The starting design is a nanobody (VHH) modelled against a GIY-YIG nuclease family protein from Streptomyces, possibly a single domain of it.

Target sequence: MRTYVIGIEGSSLVKIGQTSVEPRERRGALQTGLPFELTLLWSVLGDYEAQLHERFAEYRVRGEWFDLSPLGDPLQVIQDAVKRLVVQSAIR

Starting nanobody: QVQLVESGGGLVQPRGSLRLSCAASGFISSIDFLSWYRQAPGKEREMVSTIGFVGRFTNYSDSVKGRFTISRDNAKNTVYLHMNSLKPEDTAVYYCNAFSESLNPWGQGTQVTVSS

The predicted pose of the binder on its target:
Amino acid sequence: MRTYVIGIEGSSLVKIGQTSVEPRERRGALQTGLPFELTLLWSVLGDYEAQLHERFAEYRVRGEWFDLSPLGDPLQVIQDAVKRLVVQSAIR
Amino acid sequence: QVQLVESGGGLVQPRGSLRLSCAASGFISSIDFLSWYRQAPGKEREMVSTIGFVGRFTNYSDSVKGRFTISRDNAKNTVYLHMNSLKPEDTAVYYCNAFSESLNPWGQGTQVTVSS
């Protein structure tokens, strides 16, 4: 299981999801229904979707789509959040 | 499920204006994006404009930038395509199409004809 982040060129919107298939294949499946380019920005081993969705709930726009631009660079913000989740798991 | 119904097409003179509507019904909370496409006789269907239900996302094909505007009325669950400075080349059947992770429904289309 992998957590993935998909962006849209020219937009601050990101999709935070999870997949059991390769994240590149997941992006491709979503791409077939949209006329604009989707970009796989990042993926990581592990299922952090629910915790990330809860952490960023204030910035949810719709479904699994978020606008994290108020927090800075979305990719850096998400990567830092995953690092914290890993540390919190280890302390428990 | 989601149903889409287009309206507002008709006959218009060059440089005229029209407003198309795409009314959505059913499980509309699942829709992330809605796009307008068009298809002229003997041509492939082409993208015209997309609006996101997510943020302030809008996108336009180069052929319509500056002339068409896409907008959304959440209270009516309706997306509009405001078409200005119409040209004979804009003559086509216009379709709306919704996107969600599980659904990608199409409307039946509305005819726009720009006479010379």

Residues are numbered sequentially along each chain, not by an antibody scheme. In the nanobody's CDR1, I28, S29 and I31 form backbone hydrogen bonds with target R62, while F33 rests against target I8, L34, F36 and W65. CDR2 extends the interface, and framework residues Y37 and M47 meet target P35. In CDR3, F99 lies against target G33 and L34, and E101 forms salt bridges with target K15 and R26.

All structures, and all verdicts on whether binding rises, falls or holds, are computed rather than measured. Each design is made from the incumbent, the best so far, and compared with it.

## Design 1

What does T50F in CDR2 do?

Result: It ranks far worse. The small threonine sits against target F36, and the mutant cannot be placed reliably. A phenyl ring may be too bulky here.

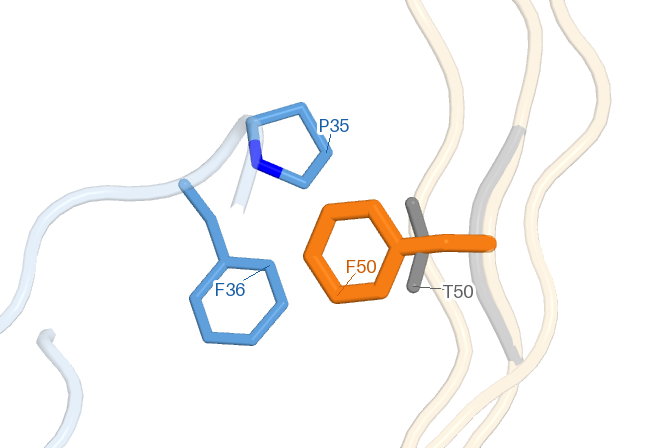
T50F overlaid on the earlier pose, with the old side chain gray, the new one orange, and target P35 and F36 blue. Here and below, any dashes link polar atoms that lie close in one sampled model; the text goes by what most predictions agree on, which may be fewer bonds.

## Design 2

How do F53L in CDR2 and E101D in CDR3 fare together?

Result: Predicted binding is improved, and this becomes the incumbent. Binder position 53 trades contact with target R62 for the hydrophobic L13 and W65, suitable partners for leucine. The shorter acid at 101 keeps the salt bridges to target K15 and R26 and remains near the like-charged E64. Binder R56 also gains contact with target V61. Neither mutation can be credited alone.

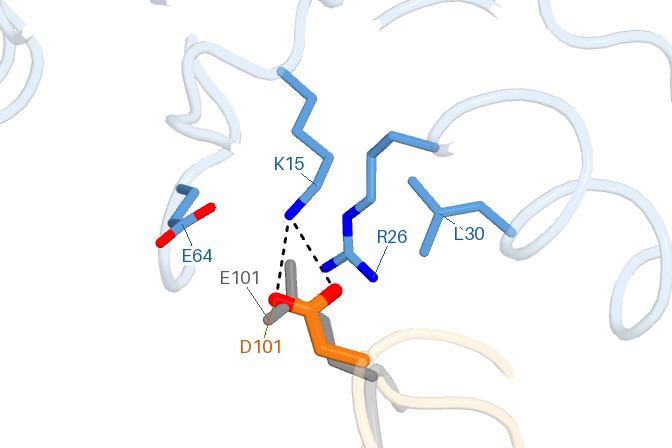
E101D with target K15, R26, L30 and E64.

## Design 3

What follows from F57W in CDR2?

Result: Predicted binding is greatly reduced. Phenylalanine lies against target I8 and F36, a nonpolar surface that the larger indole may fit poorly. The mutant's placement is too uncertain to confirm this.

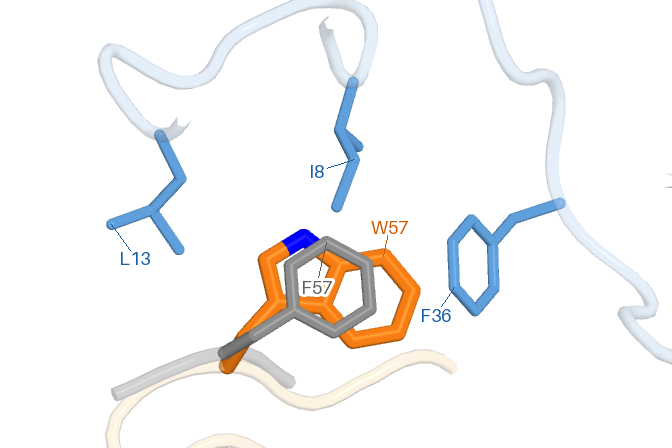
F57W with target I8, L13 and F36.

## Design 4

Where does a design with L34V in CDR1, G52M in CDR2 and F99W in CDR3 rank?

Result: It ranks better, and all three mutations carry forward. Methionine reaches target L13, V61 and W65, where glycine had no steady contact. Tryptophan keeps phenylalanine's contacts with target L30, G33 and L34, adds W65, and hydrogen bonds to the L30 backbone, which a phenyl ring cannot do. Binder position 34 has no consistent target contact before or after.

Binder D32 exchanges a salt bridge to target R62 for packing and a hydrogen bond with W65. Binder S29 loses its bond to target R62, and F33 leaves target I8. The new contacts at 52 and 99 plausibly outweigh these losses, though their shares cannot be separated.

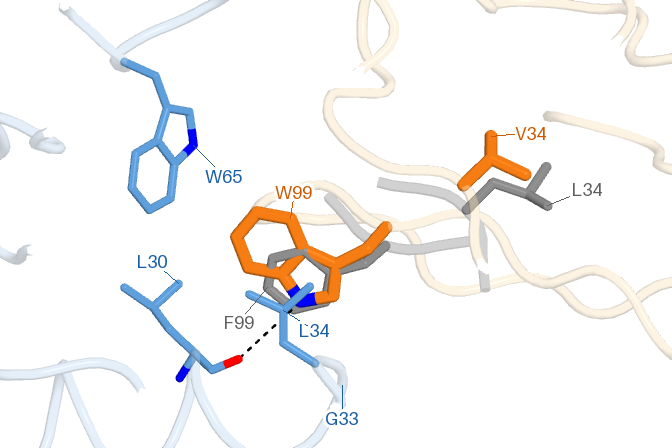
Binder mutations F99W and L34V with target L30, G33, L34 and W65.

## Design 5

What happens when D32I in CDR1 accompanies F57W?

Result: The design ranks worse. Isoleucine still touches target R62 and W65 but cannot keep aspartate's hydrogen bond to W65. Tryptophan retains target I8, S11 and F36 but loses L13, and binder F33 and M52 both separate from target W65. Either mutation could be responsible.

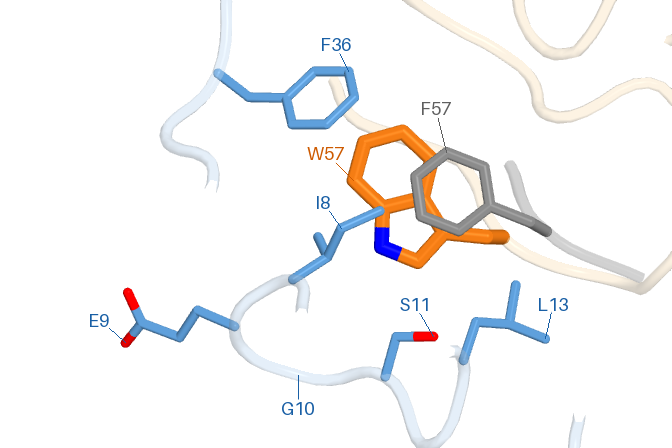
F57W with target I8, E9, G10, S11, L13 and F36.

## Design 6

How does F33V in CDR1 affect predicted binding?

Result: Predicted binding is sharply reduced. Valine keeps target L34 and F36 but no longer reaches W65, and neighbouring CDR2 contacts rearrange. The aromatic ring seems necessary to span this hydrophobic patch.

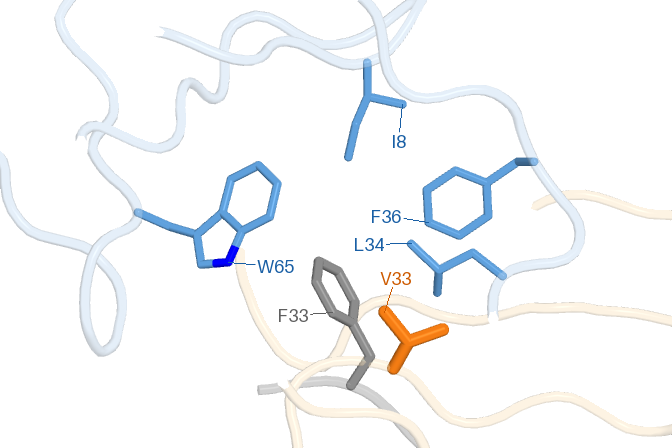
F33V with target I8, L34, F36 and W65.

## Design 7

What is the effect of N97Y in CDR3?

Result: This design ranks much worse. Asparagine only grazes target G33, whereas tyrosine presses against it and hydrogen bonds to its backbone. However, binder Y37 loses target P35, suggesting that the added bulk disturbs the neighbouring fit.

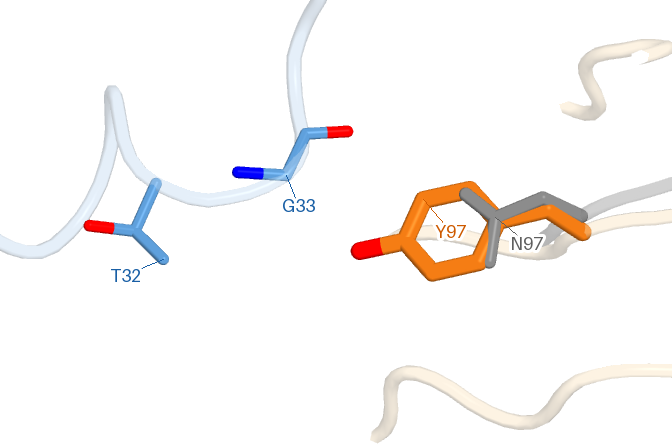
N97Y with target T32 and G33.

## Design 8

How does F33L fare alongside the CDR2 mutations T50S and G55V?

Result: The combination ranks far worse. In the incumbent, F33 contacts target L34, F36 and W65, T50 meets target F36, and G55 brushes target V61. The mutant has no dependable pose, so lost packing at 33 or 50 and crowding at 55 remain only possibilities.

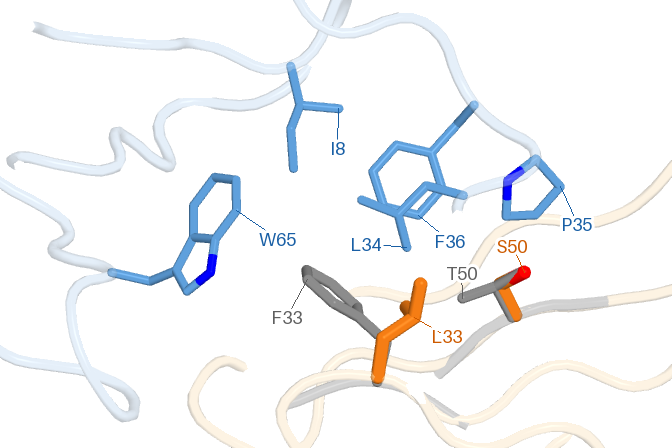
F33L and T50S overlaid on the earlier pose, with target I8, L34, P35, F36 and W65.

## Design 9

What does D101Y do in CDR3?

Result: It greatly reduces predicted binding. Aspartate pairs with the positive target residues K15 and R26, and a bulky, neutral tyrosine cannot form those salt bridges. That is a likely cause, although the new arrangement is unresolved.

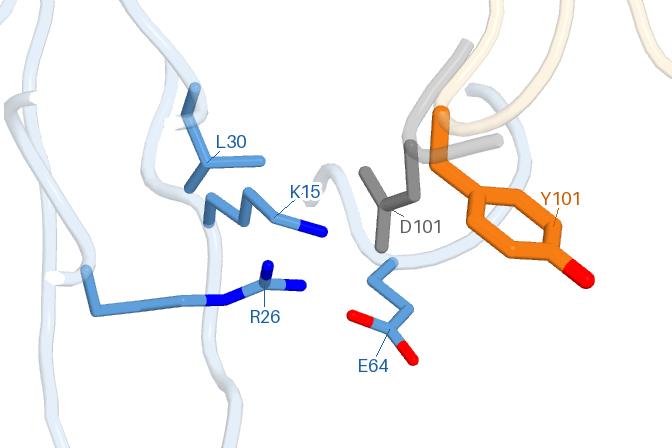
D101Y with target K15, R26, L30 and E64.

## Design 10

How do D32E and D101N together compare with the incumbent?

Result: They rank much worse. Glutamate keeps the hydrogen bond to target W65 but loses the packing against R62 and W65. Asparagine, similar in size to aspartate but uncharged, replaces the salt bridges to target K15 and R26 with a hydrogen bond to K15. Charge at 101 again appears important, though D32E may share the blame.

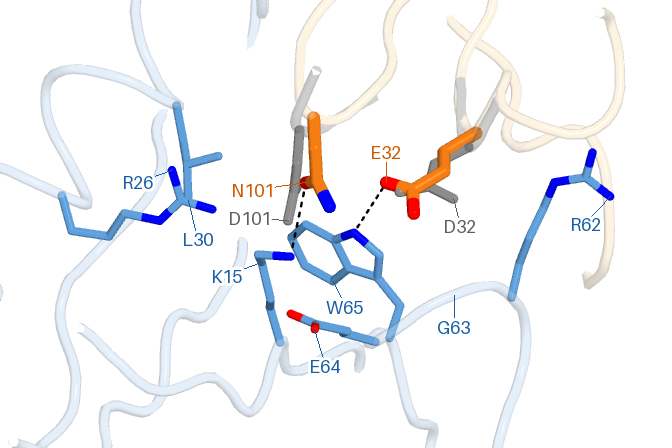
D32E and D101N with target K15, R26, L30, R62, G63, E64 and W65.

## Design 11

What comes of F57Y, which adds a hydroxyl to the ring?

Result: Predicted binding is strongly reduced. Both rings touch target I8, S11, L13 and F36, so the contacts do not explain the drop. Burying a polar group on a mostly nonpolar surface is one possible cost.

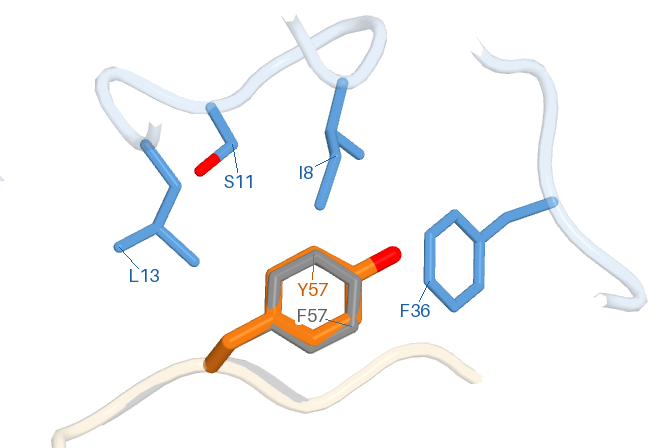
F57Y with target I8, S11, L13 and F36.

## Design 12

Where does S29D in CDR1 rank when paired with F57M?

Result: The pair ranks far worse. Serine skims target R62, and aspartate likewise only skims R62 and G63. Methionine keeps target F36 but gives up I8, S11 and L13. The nanobody shifts: its D32 gains a salt bridge to target K15, but F33 loses target F36 and W65, and Y37 loses target P35. The ring at 57 may help set the pose, though its role is not isolated here.

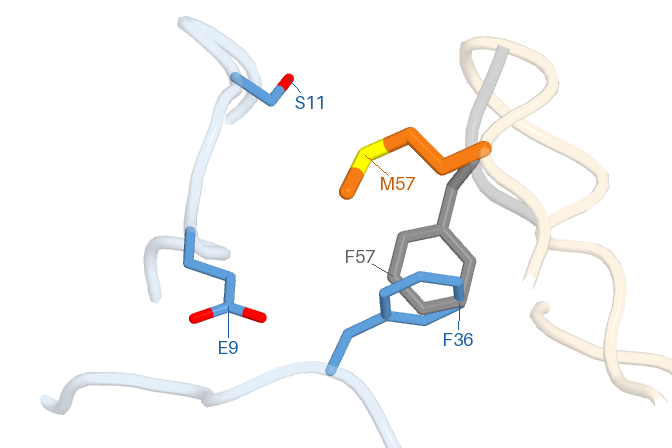
F57M with target E9, S11 and F36, the old binder overlaid on the new pose.

## Design 13

What happens when V54G removes a CDR2 side chain?

Result: Predicted binding is greatly improved, making this the incumbent. Valine rests against target V61 and R62, which glycine scarcely reaches. In exchange, binder M52 and L53 gain contact with target R62, and F33 regains target I8. Less bulk, or glycine's backbone freedom, may let these residues settle closer.

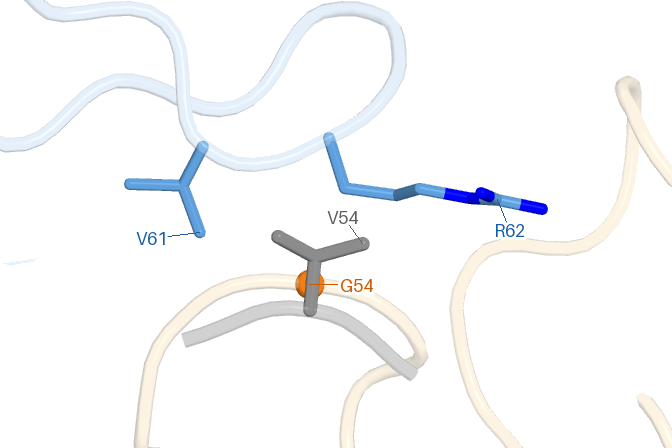
V54G with target V61 and R62.

## Design 14

How does W99L in CDR3 fare?

Result: It ranks much worse. Leucine retains target G33 and L34 but loses L30, W65 and the hydrogen bond to the L30 backbone. Binder R56 gains contact with target V61 and a salt bridge to D67, apparently too little to replace the broad, hydrogen-bonding indole.

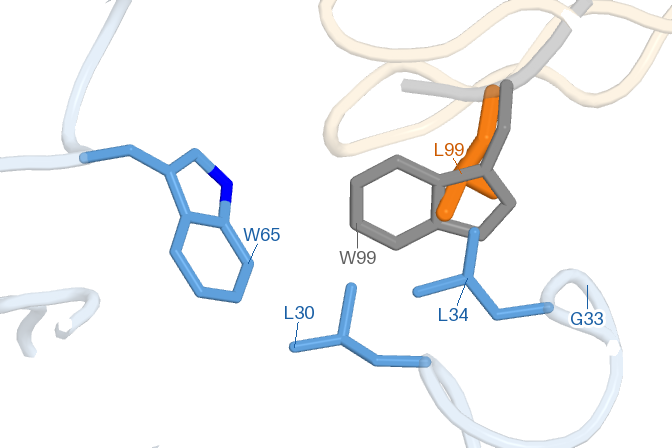
W99L with target L30, G33, L34 and W65.

## Design 15

What do M52I and F57Q do together in CDR2?

Result: Predicted binding is steeply reduced. Methionine contacts target L13, V61, R62 and W65, and phenylalanine covers target I8, S11, L13 and F36. Branched isoleucine may lack the reach, and polar glutamine may suit the surface poorly, but no trustworthy pose emerges to distinguish these explanations.

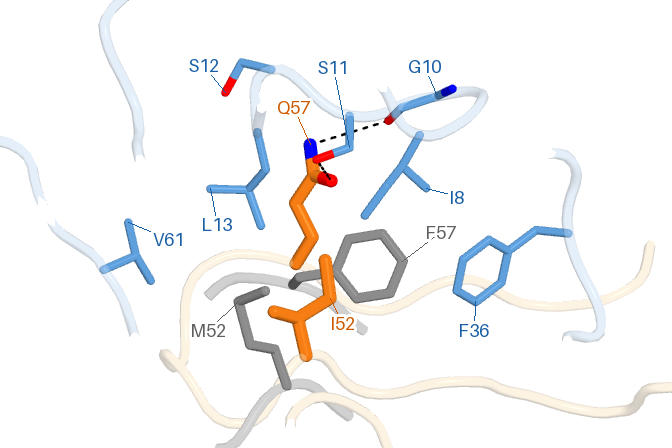
F57Q and M52I with target I8, G10, S11, S12, L13, F36 and V61.

## Design 16

How does D32S rank alongside L53M and N59Y in CDR2?

Result: The design ranks worse. Serine loses aspartate's hydrogen bond to target W65 and makes only glancing contact with R62 and W65. Methionine meets target R62 as leucine does, while tyrosine turns a faint touch on target F36 into packing against P35 and F36. The loss at 32 is a plausible but unisolated cause.

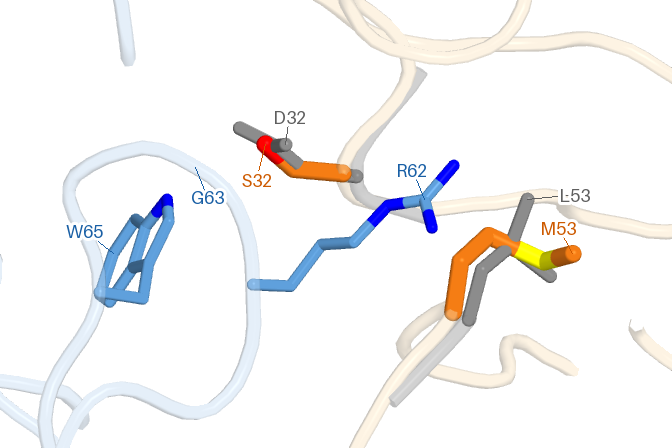
D32S and L53M with target R62, G63 and W65.

## Design 17

What is the outcome of F33D with N59T?

Result: Predicted binding is greatly reduced. Binder F33 sits among target I8, L34, F36 and W65, whereas N59 hardly reaches target F36. The mutant's position is uncertain, but putting a charge into that hydrophobic patch seems the likelier problem.

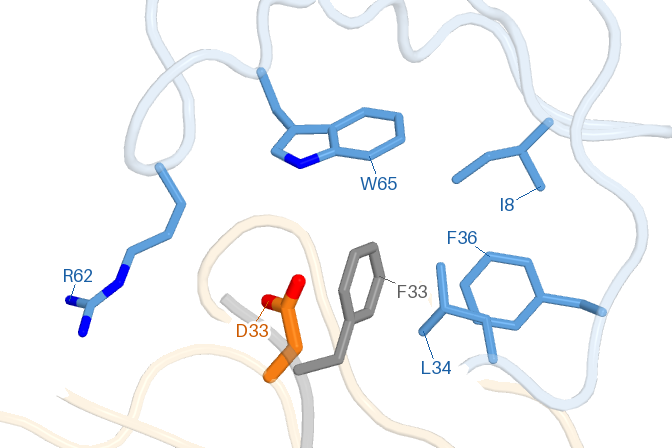
F33D overlaid on the earlier pose, with target I8, L34, F36, R62 and W65.

## The final design

Design 13 is the best overall, carrying L34V, G52M, F53L, V54G, F99W and E101D. It ranks far better than the start, and its interface is predicted with confidence.

Final sequence: QVQLVESGGGLVQPRGSLRLSCAASGFISSIDFVSWYRQAPGKEREMVSTIMLGGRFTNYSDSVKGRFTISRDNAKNTVYLHMNSLKPEDTAVYYCNAWSDSLNPWGQGTQVTVSS

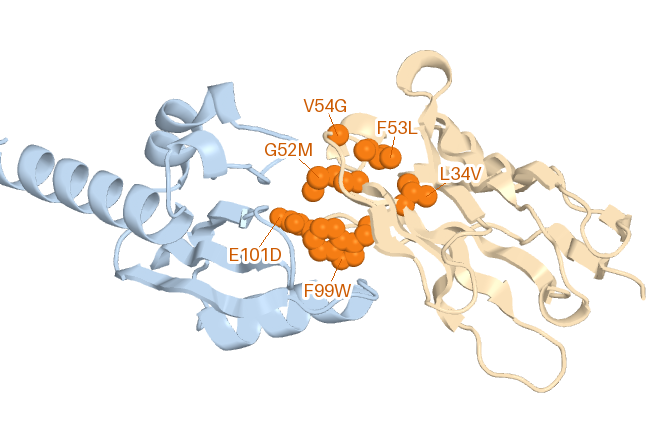
The whole final complex, with the target pale blue, the binder pale orange and side chains that differ from the start as orange spheres.

The predictions favor a binder that covers the target's hydrophobic surface around I8, L13, L34, F36 and W65 with closely fitted side chains: phenylalanine at binder positions 33 and 57, and tryptophan at 99, which also bonds to the target L30 backbone. They favor a negative charge at 101, facing target K15 and R26, and glycine over valine at 54. A long, flexible methionine at 52 and an aspartate at 32 that hydrogen bonds to target W65 also appear useful, though that evidence comes from combined mutations.

Changes the predictions disfavor include large aromatics at binder positions 50 and 97, smaller side chains at 33 and 99, and loss of the charge at 101. Every design that replaces F57 ranks worse, even with tyrosine. An added contact appears worthwhile only when it suits the fit of its neighbours.